Nanobody variants against an Rrf2 family transcriptional regulator

The target was an Rrf2 family transcriptional regulator from Chloroflexota.

Target sequence: MSMLLTKKADYGIRIVLELSKMPSGTLISTKELARRQGIPLPFLSKIVAELASAQILETKRGAKGGVKLSVSPEAISLLDIMEAVDGPVGLSYCAVEPGRCHREPHCSIRCCLMKVQETLRNELQNISIASLVQTESTLQS

Starting nanobody, numbered sequentially rather than by an antibody scheme: EVQLVESGGGLVQAGGSLRLSCVASGIDISKIYMAWYRQPPGNERDWVATIVQDKTYYADSVKGRFTVSRDNAKNTLYLQMNSLEPEDTATYYCWDRYNKIWGQGTLVTVSS

Predicted structure:
């Protein structure tokens, strides 16, 4: 199957969603997040570091440290998480890395796929973590 | 080389207003995720506002008082700060998520 979310993106979305359901400013250890989500701790630690580098999460060291959201859930999109852990979202090599294709200025494939890519990126940007929390509440009611 | 340069900070009385600027070079900021953060003296850096494409988001502590915007022709991010309170005293930073670059910061001091 093609065009699937990576494990990093899937797990990143899951942990940000879980943090978003907690009271604002709640700190939770990476170990406890890994336990709750069934994610290997070393893998989750990498994901947390990448999300913190993008200022989606904050980490605090020490015995009372942990992980929390850096911004409100409404300011976090699916696209933000995917790009933080996997890099730019795109449909074609030419559209993601300009100058890598010798046909680039006149390529009809590039022209069309750039339009589709922009639509995909906009749709992912429009799905906030806050909206996913709301959707889960509706589904469980 | 991507650089972000903040300006517009200064001393202002409570209830006053300031407009901060963040001039970007080496990157087009017109549609990417840009944000303002602030670091109060002796404290950690806190999120203030985000702009991405045509959408804006704000921390609860600044909603209704602060407005983030950008001027694409000048490649500049703005933060309009109204009804300033002493608690708004901080060094304000702009943030480019794409390159993971901070500006140098501009100090805002709000006196009572």

Every structure and binding outcome described here was predicted by computation, and none was measured.

The first mutant combined I32T in the nanobody's CDR1 with Y57F in CDR2. Ile32 had no consistent contact with the target, while Tyr57 lay against target Glu74 and Ala75. Predicted affinity was higher, and this mutant became the current lead. Thr32 made no lasting contact either, and Phe57 kept both neighbours, suggesting that this helical patch needed no hydroxyl on the ring. The contacts did not explain the gain, and neither replacement was tested alone.

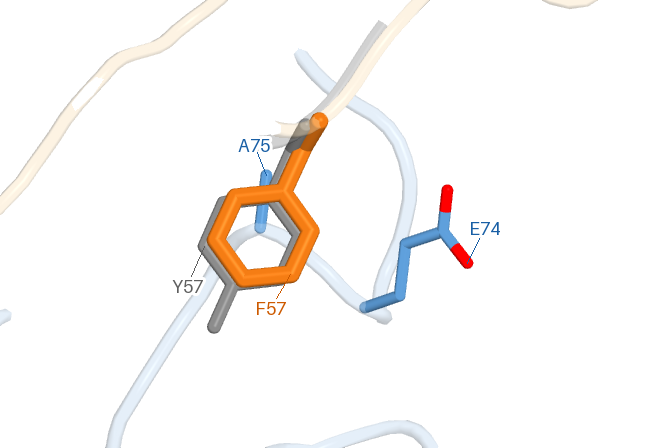
Y57F beside target Glu74 and Ala75, with the old side chain in gray, the new one in orange and target residues in blue. Each close-up shows one of several predicted models, with close polar atoms joined by dashes; the description keeps to bonds found in a majority of the models.

Next, Y33F removed the hydroxyl from a CDR1 tyrosine that grazed target Val71, Ala75 and Asp80. The replacement was predicted to impair binding severely and was dropped. Phe33 still brushed Ala75 and Asp80 but no longer reached Val71. The hydroxyl may have suited the polar surroundings of Asp80, although such light contacts hardly accounted for so large a loss.

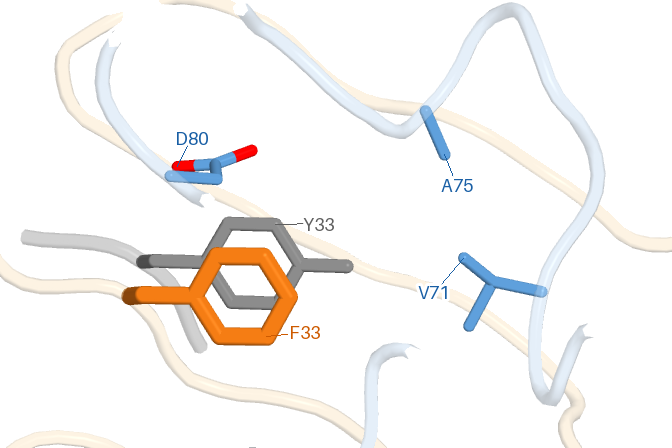
Y33F with target Val71, Ala75 and Asp80.

F57E was then paired with K100R in CDR3. Phe57 rested on target Glu74 and Ala75, and Lys100 lay against target Ser53 and hydrogen-bonded to it. Predicted affinity was far lower than for the current lead. No reliable complex emerged, so the new contacts were unknown. A carboxylate placed beside Glu74 could have been repelled, but the bulkier arginine head group might also have contributed.

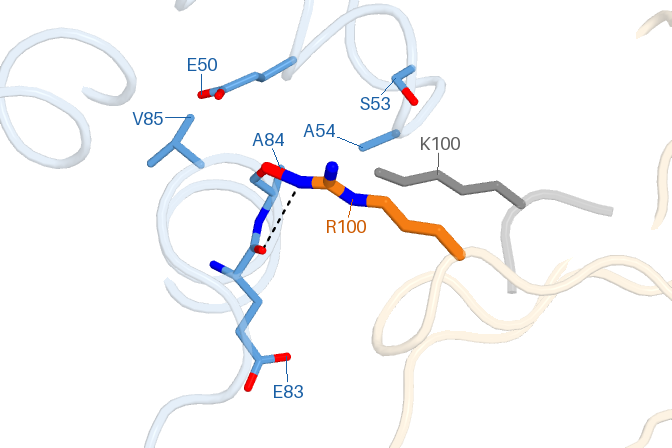
K100R with target residues including Ser53, Ala54 and Glu83.

Y58F altered a CDR2 tyrosine that only skimmed target Glu74. Predicted affinity was essentially unchanged, and the current lead was retained. Phe58 had no persistent target contact, so the hydroxyl probably contributed little at this edge of the interface.

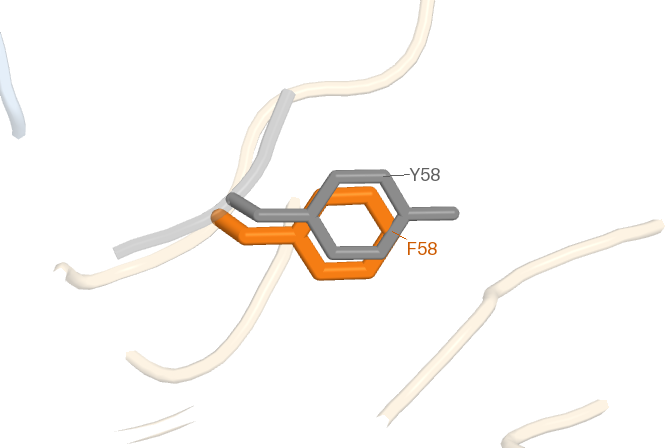
Y58F, with no target residue near enough to be shown.

In CDR3, Y98G removed an aromatic side chain that lightly touched target Pro88. It was predicted to leave binding about the same and was not carried forward. Gly98 made no regular contact, which suggested that the brush with this target loop was dispensable.

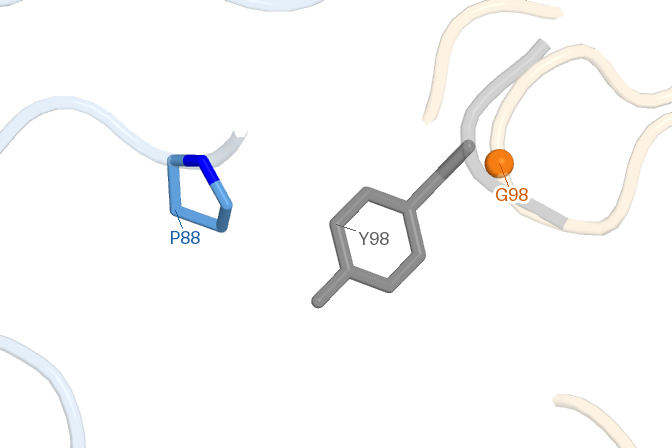
Y98G near target Pro88.

Another mutant joined K55N in CDR2 to R97Y in CDR3. Lys55 hydrogen-bonded to target Asn126. Arg97 donated a hydrogen bond to the backbone of target Ala54 and lay against target Asp80, forming a salt bridge. Together the replacements were predicted to impair binding greatly, and both were discarded. The mutant could not be placed on the target with confidence. Tyrosine lacked the charge to pair with Asp80, and asparagine had less reach than lysine, so either change could have mattered.

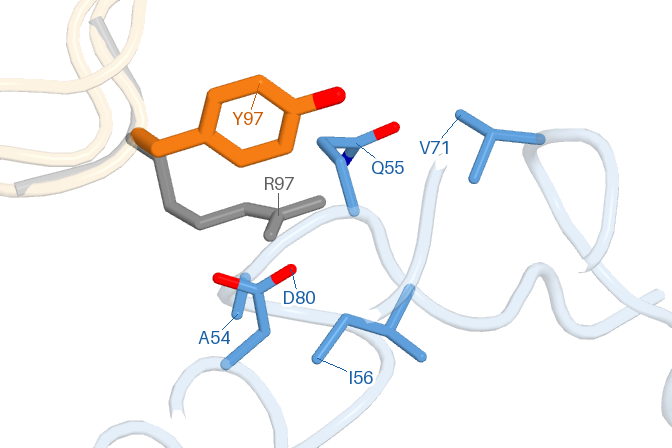
R97Y laid onto the earlier design's pose, near target Ala54, Gln55 and Asp80.

Y33P and F57K were tried together, replacing the tyrosine that skirted target Val71, Ala75 and Asp80 and the ring that covered target Glu74 and Ala75. Much lower predicted affinity left the current lead in place. The modelling gave no dependable binding geometry. Proline might have distorted CDR1, and any attraction between Lys57 and Glu74 was apparently too little to rescue a mutant missing both rings.

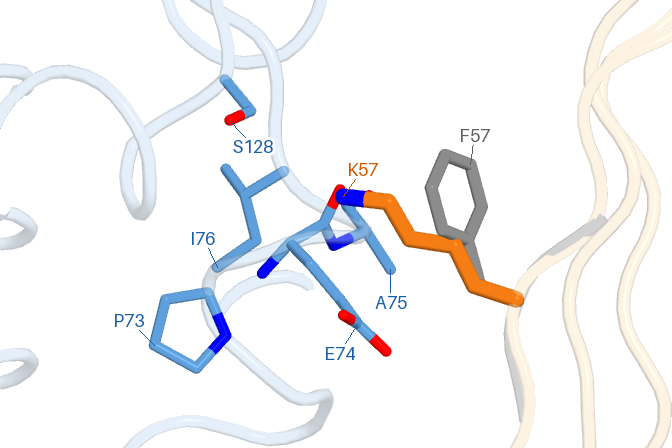
F57K superimposed on the earlier design's pose, near target Pro73, Glu74 and Ala75.

R97M changed only the arginine that linked the target's Ala54 backbone and Asp80. On its own, this replacement was predicted to impair binding severely, and it was rejected. No convincing bound arrangement was found. Methionine offered a long, flexible side chain without charge or hydrogen-bond donors, implying that the arginine did more than fill space.

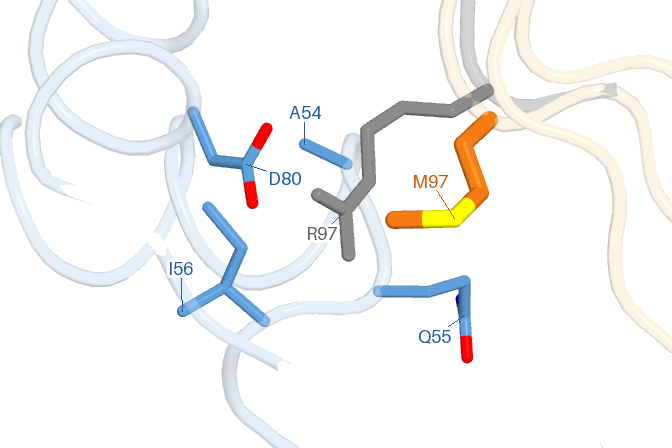
R97M laid onto the earlier design's pose, with target Ala54, Gln55, Ile56 and Asp80.

Q53L and F57L put two leucines into CDR2. Gln53 had hydrogen-bonded to target Asn122, while Phe57 sat against target Glu74 and Ala75. Relative to the current lead, predicted affinity was much lower, and the mutant's position on the target was uncertain. Leu53 could not supply the side-chain hydrogen bond, and branched Leu57 may have fitted less well than a flat ring. Their effects were not separated.

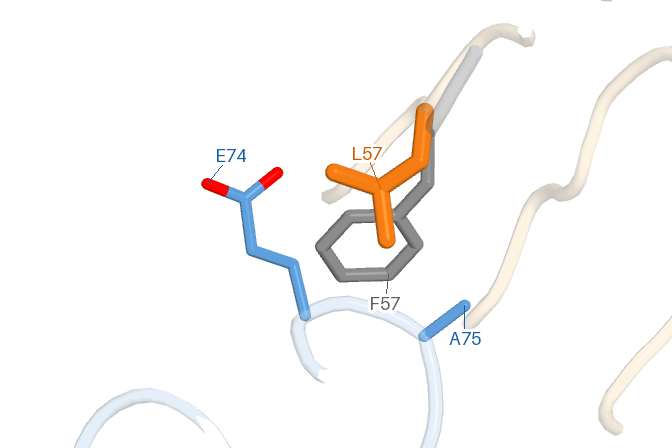
F57L beside target Glu74 and Ala75.

With R97L, a branched hydrocarbon replaced the arginine that engaged target Ala54 and Asp80. Predicted affinity was far lower, so Arg97 stayed. There was no trustworthy complex to inspect. As with methionine, the likely cost was the loss of a polar partner for both the aspartate and the backbone carbonyl.

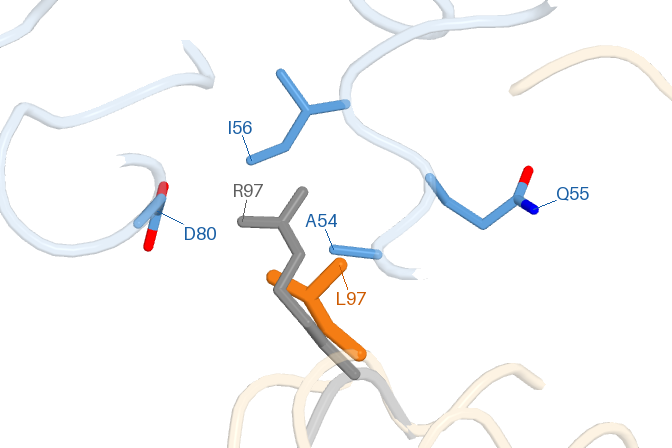
R97L overlaid on the earlier design's pose, with target Ala54, Gln55, Ile56 and Asp80.

The next mutant carried K55F and F57P, exchanging the lysine bonded to target Asn126 and the phenylalanine resting on target Glu74 and Ala75. The pair was predicted to impair binding greatly and was set aside. Its new contacts could not be assigned reliably. Proline removed the ring and restricted the backbone, possibly reshaping CDR2, though a cost from hydrophobic Phe55 could not be excluded.

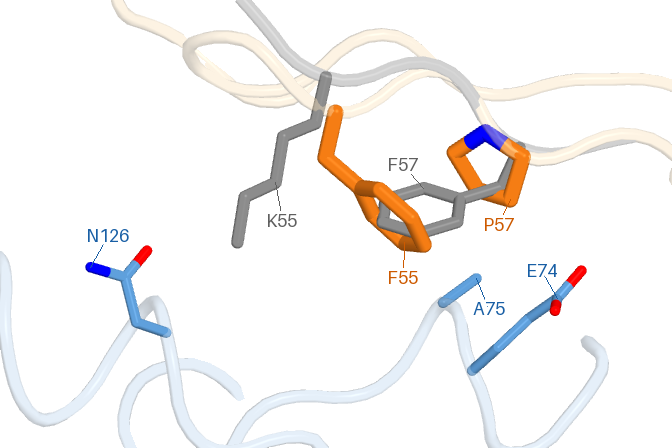
F57P and K55F laid onto the earlier design's pose, with target Glu74, Ala75 and Asn126.

K55G with R97K removed the side chain that reached target Asn126 and substituted another cation for the arginine at target Ala54 and Asp80. Predicted affinity was far lower than the current lead's, with no well-defined complex. Lysine's single amine may have been unable to span two partners as arginine's broad guanidinium group did. Gly55 could also have loosened CDR2, so this mutant did not settle whether charge alone sufficed at position 97.

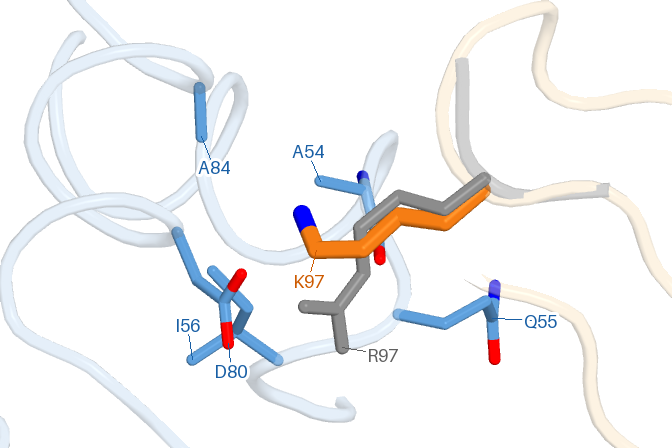
R97K placed on the earlier design's pose, near target Ala54, Asp80 and Ala84.

V52Y enlarged a CDR2 valine that only just reached target Gln125. The replacement was predicted to impair binding and was not kept. Tyr52 nevertheless lay against Gln125 and hydrogen-bonded to it, so the contacts did not explain the loss. One possibility was that the rigid ring fitted awkwardly in this space.

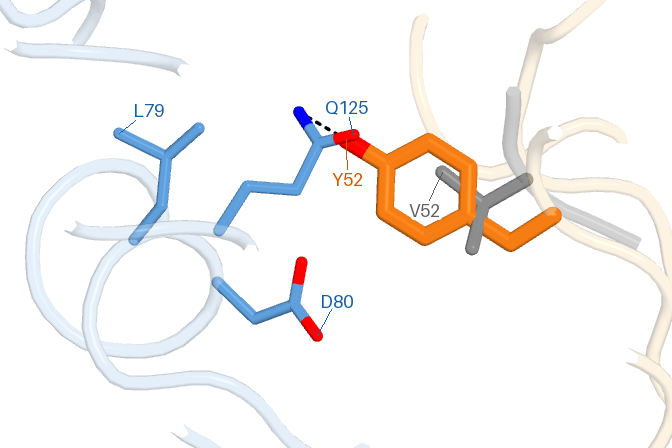
V52Y with target Leu79, Asp80 and Gln125.

V52R exchanged the same valine, with its marginal contact to target Gln125, for a long cationic side chain. This was predicted to improve binding, and the mutant became the current lead. Arg52 lay along Gln125 and hydrogen-bonded to it, donated a hydrogen bond to the backbone of target Ala75, and formed a salt bridge with target Asp80. Elsewhere, nanobody Lys55 lost its bond to target Asn126. Since tyrosine had also engaged Gln125, the gain more likely came from reaching Ala75 and Asp80 with a flexible, positively charged group.

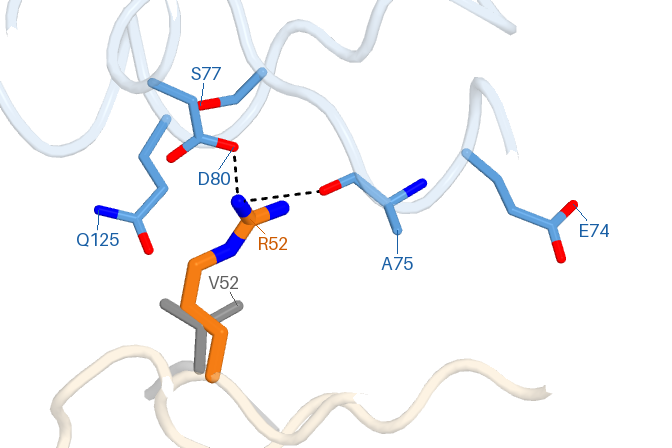
V52R with target residues including Ala75, Asp80 and Gln125.

On that background, Q53G removed a glutamine that by then only grazed target Asn122 and Gln125. There was no appreciable change in predicted affinity, and Gln53 was retained. Gly53 had no sustained contact, suggesting that this side chain mattered little, at least with Arg52 present.

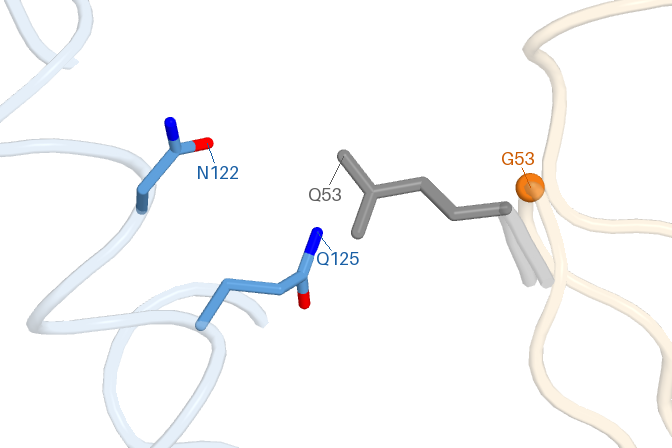
Q53G near target Asn122 and Gln125.

R52W and F57T replaced the arginine that connected target Ala75, Asp80 and Gln125 and the ring lying over target Glu74 and Ala75. Predicted affinity was much lower, and neither replacement was adopted. No credible bound structure was obtained. Tryptophan gave up the salt bridge and added rigid bulk, while threonine offered less packing surface. Either or both could have caused the loss.

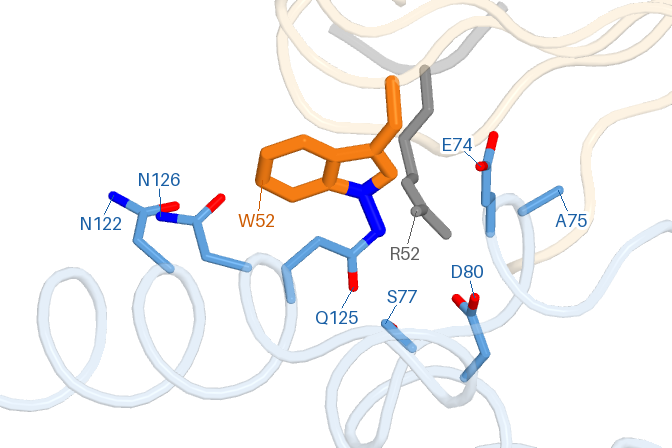
R52W with target residues including Ala75, Asp80 and Gln125.

The best design overall carried I32T, V52R and Y57F. Its predicted affinity was far higher than that of the starting nanobody, and its interface was modelled with confidence.

Final sequence: EVQLVESGGGLVQAGGSLRLSCVASGIDISKTYMAWYRQPPGNERDWVATIRQDKTFYADSVKGRFTVSRDNAKNTLYLQMNSLEPEDTATYYCWDRYNKIWGQGTLVTVSS

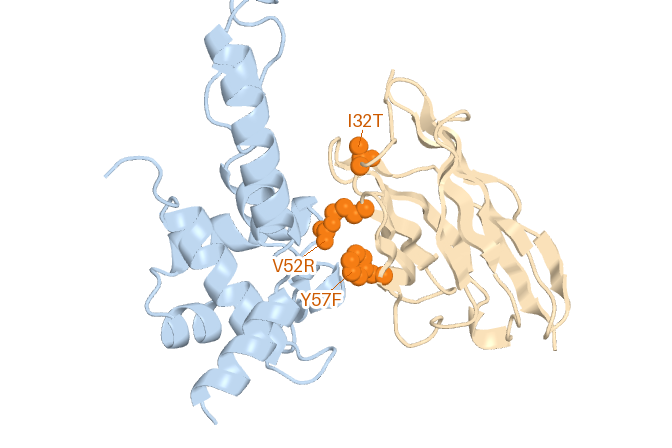
The final complex, with the target in pale blue, the nanobody in pale orange and the side chains changed by I32T, V52R and Y57F as orange spheres.

Overall, the predictions favored arginines at nanobody positions 52 and 97, each pairing with target Asp80 while hydrogen-bonding to the target backbone, at Ala75 and Ala54 respectively. They also favored tyrosine at 33 and an aromatic ring at 57 against target Glu74 and Ala75, although position 57 was never changed alone. Trp95 and Trp102 rested on target Gln55, Trp47 on target Val71 and Ser72, and Lys100 on target Ser53, while Tyr37 hydrogen-bonded to target Ser70 and Glu44 paired with target Lys60. None of these supporting residues was tested individually, whereas positions 53, 58 and 98 tolerated the single replacements tried. The predictions argued against uncharged side chains at 97, large aromatics at 52, removing the hydroxyl at 33 and, less certainly, giving up the ring at 57.